# Shaping a minibinder for a DUF736 protein

A tryptophan sits on a strand of the target, a DUF736 domain-containing protein from Hyphomicrobiales, amid a mix of nonpolar and charged side chains. A 75-residue minibinder with three helices is modelled against this surface. All structures and binding outcomes here are computational predictions, and none has been measured in an experiment.

Target sequence: MAVIGEFKSNGNGIVGNVRTLTVGFKARLNPIDRVSRDAPDFRITAGNGVEVGAGWNQVSNDGEPYISVKLDDPSFNVPIIAALWPSQTDGDYALIWNRPKRDA

Starting binder: SGARGRATEERIRRAKEERNRRLAAMSEAEFERWLERKLAEVRAKGYDDPGNEEVVRHFDGFYRARYREALRAAQ

Here is the predicted structure of the unmutated complex.
Amino acid sequence: MAVIGEFKSNGNGIVGNVRTLTVGFKARLNPIDRVSRDAPDFRITAGNGVEVGAGWNQVSNDGEPYISVKLDDPSFNVPIIAALWPSQTDGDYALIWNRPKRDA
Amino acid sequence: SGARGRATEERIRRAKEERNRRLAAMSEAEFERWLERKLAEVRAKGYDDPGNEEVVRHFDGFYRARYREALRAAQ
């Protein structure tokens, strides 16, 4: 796992930066109404308005709310799978990348 | 926000209330032991990841803040 971004709530969405060695962009999580059980709670846009992913409100096994995040773009070799976790300050978030599982 | 959006918000609110009750029921010593186990799990999942120590520090601060929040809510 690694921290790959910092985000802040600004009333209408959650805004921050995604940074890895080869990927860097501003992003916004835009709340949307779900239309089905599996539909996302957030549409994720880059700084130029291009859609780059989705987010889902989740609750961990320990009862902690977080946002599951998938970032994907034709320029990515693979989708970025991460979780947006609140920080110790309300309204601040860390984007934490999860290494894909190799074996069960 | 629609009916589904309100249901999601209510589910999250209830999860936070349940979390607060569980944490506030812990003594400080029980919380420290519980946190030690949680941080050990984070270290184990990412022990070979270069950024793992930053993630461990994040969750240390996160869970301590949640414990303080839970104690305030129980007042």
């Amino acid at each position: 796992m690694a921290v790959i971004g910092e985000f802040k709530s600004n009333g209408n969405g959650i805004v921050g930066n995604v940074r890895t060695l080869t990927v860097g962009f501003k992003a916004r999580l835009n709340p949307i109404d779900r239309v089905s059980r599996d539909a996302p709670d957030f549409r994720i846009t880059a700084g130029n308005g291009v859609e780059v992913g989705a987010g889902w409100n989740q609750v961990s096994n320990d009862g902690e709310p977080y946002i599951s995040v998938k970032l994907d773009d034709p320029s990515f070799n693979v989708p970025i799978i991460a979780a947006l976790w609140p920080s110790q300050t309300d309204g601040d978030y860390a984007l934490i990348w999860n290494r894909p599982k190799r074996d069960a | 926000s629609g009916a589904r959006g309100r249901a999601t918000e209510e589910r999250i609110r209830r999860a936070k209330e349940e979390r607060n009750r569980r944490l506030a029921a812990m003594s400080e010593a029980e919380f420290e032991r519980w946190l030690e186990r949680k941080l050990a799990e984070v270290r184990a999942k990412g022990y070979d990841d270069p950024g793992n120590e930053e993630v461990v520090r994040h969750f240390d601060g996160f869970y301590r803040a949640r414990y303080r929040e839970a104690l305030r809510a129980a007042q």

Each design edits the template, meaning the best binder so far, and is compared with it. Residues belong to the binder unless marked as the target's.

## Design 1

Q: What does H58F do in helix 3?

A: It ranks better and becomes the template. Histidine lies against target W85, S87, A94 and I96 and hydrogen-bonds to the backbone of target P86. Phenylalanine gives up that bond but keeps the packing, suggesting that this largely nonpolar patch prefers a nonpolar ring. R66 also switches its salt bridge from target D90 to target E64.

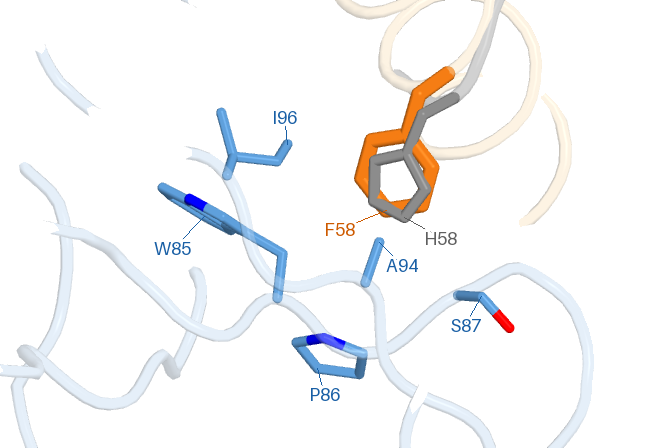
H58F beside target W85, P86, S87, A94 and I96, with the old side chain gray, the new one orange and target residues blue. Dashes in these pictures mark polar contacts in a single prediction; some don't hold up in repeat predictions, and the text doesn't count them.

## Design 2

Q: How does G46M+N52T, in helices 2 and 3, compare?

A: The pair is a predicted loss and is dropped. M46 packs against target M1, which glycine only grazes. However, T52 lacks the backbone hydrogen bond N52 makes with that residue, and V42 loses its packing there. The new contact may not repay those losses, though neither edit can be blamed alone.

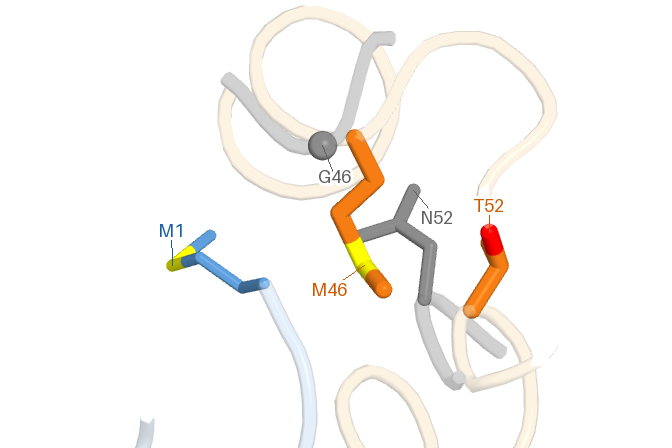
G46M+N52T near target M1.

## Design 3

Q: What happens with F59L in helix 3?

A: By the model, this binder is far less likely to bind, so F59 stays. Its ring rests on target W85 and I96, whereas leucine makes no lasting target contact. Being hydrophobic seems insufficient without the ring's reach and flat face.

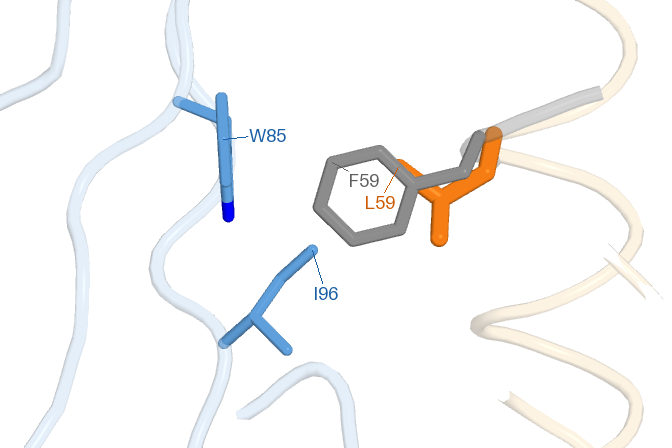
F59L with target W85 and I96.

## Design 4

Q: How does R11D+N52I, in helices 1 and 3, fare?

A: It is computed to be favorable, and both edits join the template. Neither new side chain does much directly: D11 brushes target V59, and I52 brushes target M1 without the former backbone bond.

The N-terminal loop rearranges, however. T8 leaves target R34 and N57, while R6 forms a salt bridge with target D41, and A7 pairs backbones with target N57 and packs on target Q58. This new seating may explain the gain, which cannot be assigned to either edit.

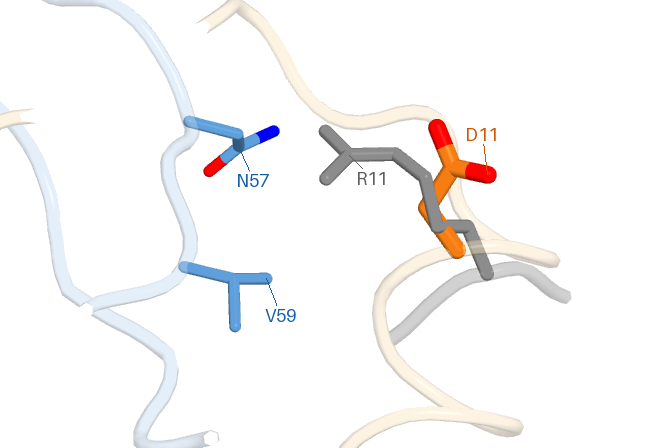
R11D near target N57 and V59.

## Design 5

Q: What follows from K38N+G61Y, in helices 2 and 3?

A: A large predicted loss follows, and the template stands. Y61 gains packing and a hydrogen bond with target Q88, but short, neutral N38 cannot keep lysine's salt bridge to target D62. Losing that charge pair is a plausible cause, although the tyrosine could also contribute.

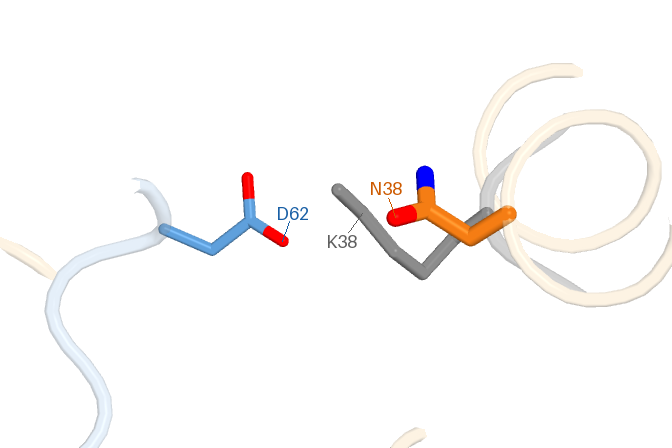
K38N beside target D62.

## Design 6

Q: Does R4T, in the N-terminal loop, make a difference?

A: It ranks about level and is not adopted. In this template R4 has no stable target contact, and neither does threonine, which fits the lack of effect.

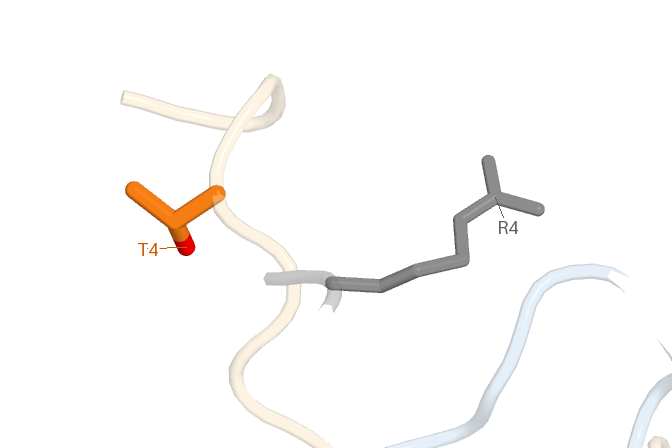
R4T, with the old binder laid onto the new pose and no target residue near enough to draw.

## Design 7

Q: What is the effect of V55I in helix 3?

A: The edit is computed to be unfavorable, and valine remains. Isoleucine keeps valine's contacts with target M1, A2 and I96 and also reaches target V3. Meanwhile, D49 loses its salt bridge to target R99. The extra bulk may nudge the neighboring loop out of place.

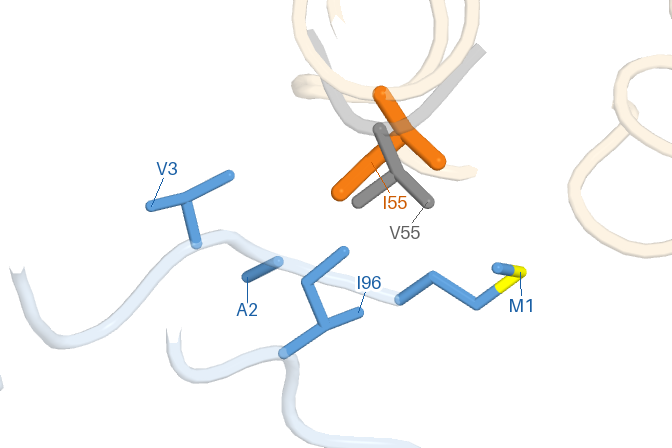
V55I among target M1, A2, V3 and I96.

## Design 8

Q: How does the model judge F59Q?

A: It ranks far worse and is discarded. Glutamine loses the packing on target W85 and only skims target I96. A flexible, polar amide appears to be a poor substitute for a ring on this nonpolar surface.

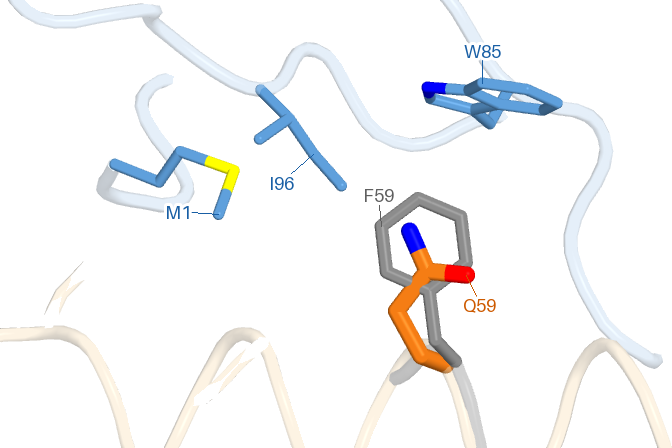
F59Q with target M1, W85 and I96.

## Design 9

Q: And what about F59Y?

A: This is a predicted loss, though smaller than with leucine or glutamine, and phenylalanine is retained. Tyrosine preserves the packing on target W85 and I96 and adds a hydrogen bond to that tryptophan. The ring probably limits the damage, while the hydroxyl may cost more to accommodate than its bond returns.

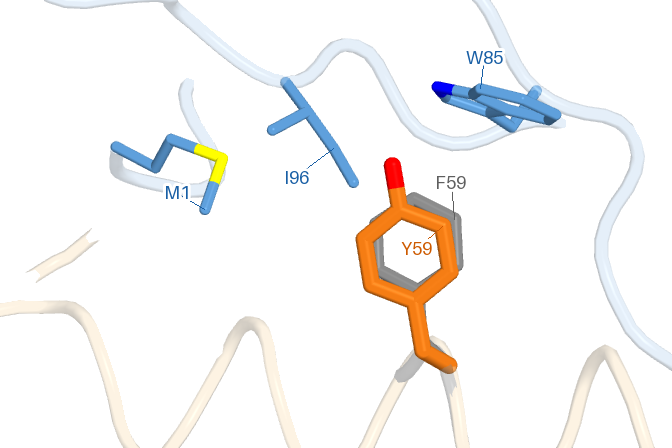
F59Y with target M1, W85 and I96.

## Design 10

Q: Where does D49P+E54Q leave the binder?

A: It is much less likely to bind, by the model, and neither edit is kept. D49, in the loop before helix 3, hydrogen-bonds to the backbone of target M1 and forms a salt bridge with target R99. Proline, uncharged and rigid, does neither. Q54 packs on target V3 just as glutamate does, so the contacts point toward D49P without isolating it.

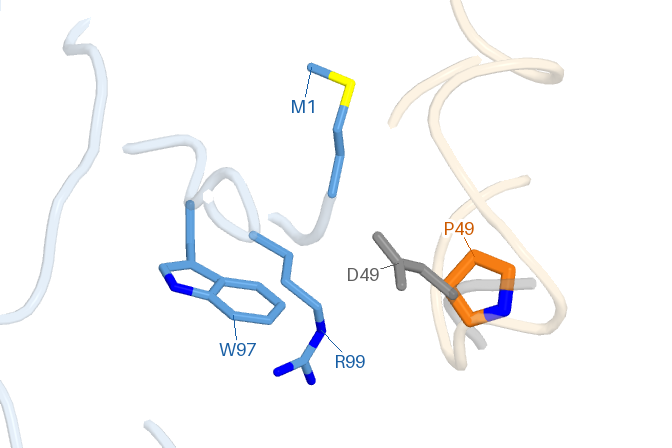
D49P near target M1, W97 and R99.

## Design 11

Q: What comes of G5A+K16D, in the N-terminal loop and helix 1?

A: The combination ranks worse and is set aside. A5 gains a backbone hydrogen bond to target Q58, but D16 makes only glancing contact with target P65, where lysine's long chain packs. That loss may outweigh the new bond, though the edits are not tested separately.

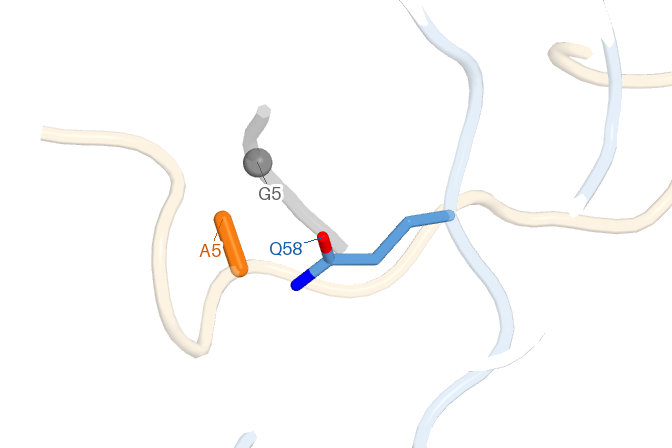
G5A beside target Q58.

## Design 12

Q: How does I52E in helix 3 turn out?

A: It is computed to be unfavorable, so isoleucine stays. Both side chains merely brush target M1. Farther away, A15 loses its packing on target G63, and R66 on target E64. The local contacts do not explain the result.

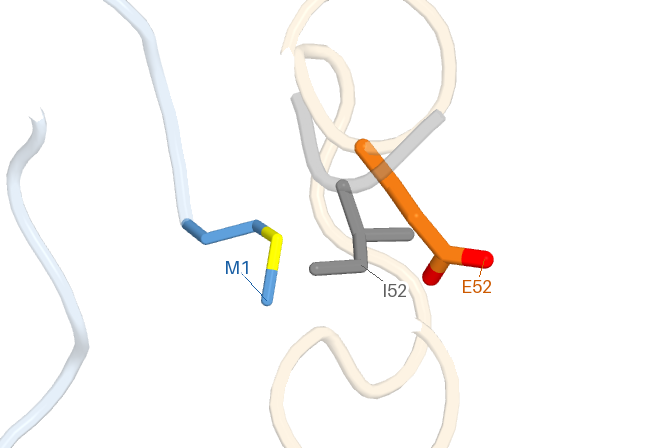
I52E near target M1.

## Design 13

Q: What does V55S change?

A: The model finds it less likely to bind, and the template is unchanged. Small, polar serine keeps contact with target M1 but loses target A2 and I96. Together with V55I, this suggests a nonpolar space that valine fits closely.

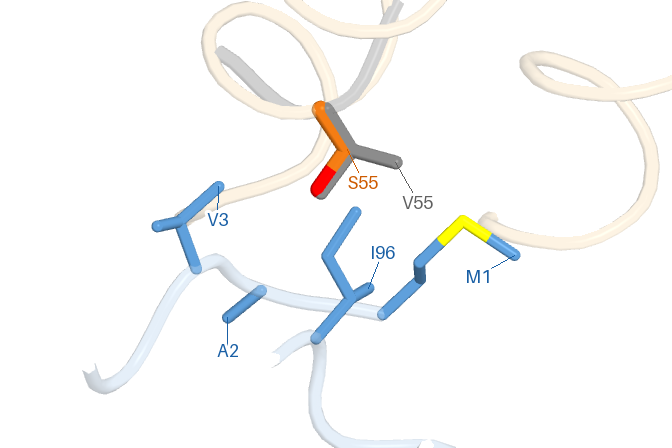
V55S among target M1, A2, V3 and I96.

## Design 14

Q: Does V42I in helix 2 shift the prediction?

A: The outcome is essentially neutral, and the edit is not carried forward. Either side chain sits at the fringe of target M1, apparently too peripheral for an added carbon to matter.

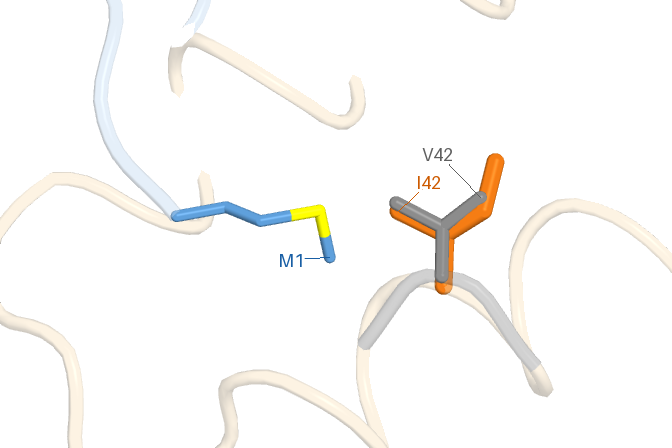
V42I near target M1.

## Design 15

Q: What is the result of F62M in helix 3?

A: It is a predicted gain and becomes the template. Phenylalanine packs on target E64, W85 and P86, while methionine keeps only the glutamate contact. Elsewhere, R19 now packs on target G63, and W34 and K38 on target D62. A slimmer, flexible side chain may let helices 1 and 2 settle closer to that part of the target.

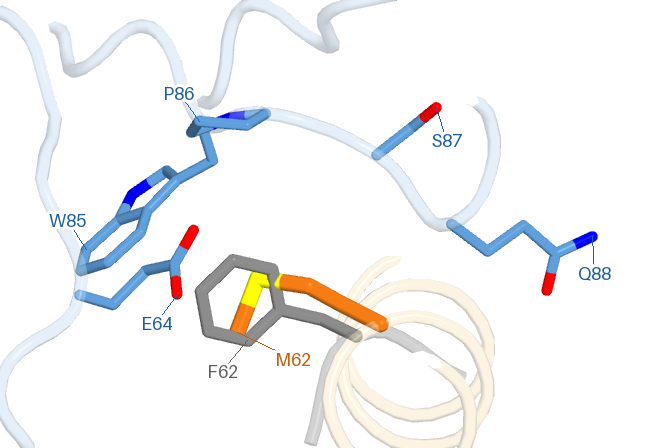
F62M with target E64, W85, P86, S87 and Q88.

## Design 16

Q: How does K38Q+D49P, in helix 2 and the following loop, compare?

A: It ranks much worse and is not kept. Q38 loses the salt bridge to target D62, and W34 loses its packing there. P49 again gives up the contacts with target M1 and R99. Removing charge pairs on both sides of the site probably explains the loss, but each edit's share is unknown.

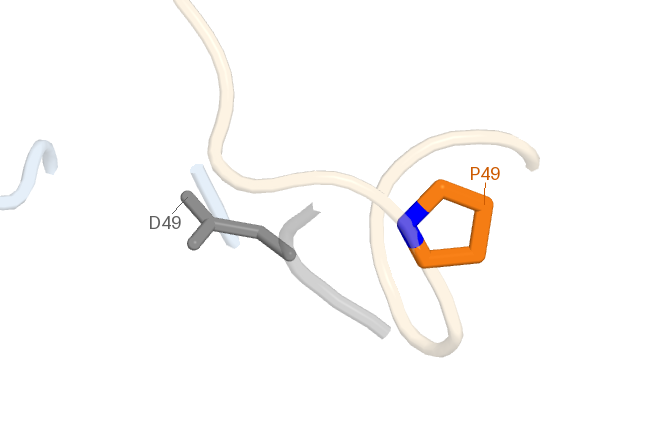
D49P, with the old binder laid onto the new pose and no target residue near enough to draw.

## The resulting binder

Design 15 is the best overall, carrying R11D+N52I+H58F+F62M. It ranks far better than the start, and its interface is predicted with confidence.

Final binder: SGARGRATEEDIRRAKEERNRRLAAMSEAEFERWLERKLAEVRAKGYDDPGIEEVVRFFDGMYRARYREALRAAQ

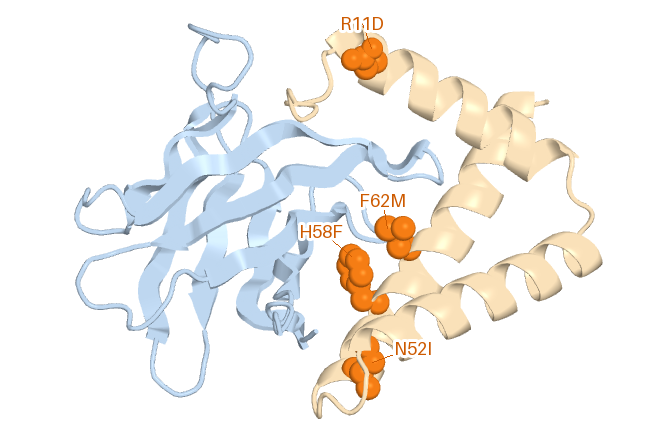
The whole final complex, with the target pale blue, the binder pale orange and side chains that differ from the start as orange spheres.

## What this target wants

The predictions favor a nonpolar center on helix 3: phenylalanines at 58 and 59 against target W85 and I96, and valine at 55 against target M1, A2 and I96. At 62 they prefer methionine to phenylalanine, and at 52 isoleucine to glutamate.

Around that center, they favor keeping D49 paired with target R99, K38 with target D62, and K16 against target P65, although that evidence comes from combined edits. The final model also has R19 and R66 pairing with target E64, R6 with target D41, and A7 bonding to the backbone of target N57.

The predictions argue against removing the ring at 59 or adding a hydroxyl to it, enlarging 55 or making it small and polar, and giving up the flanking salt bridges. An added contact alone is no assurance of a predicted gain.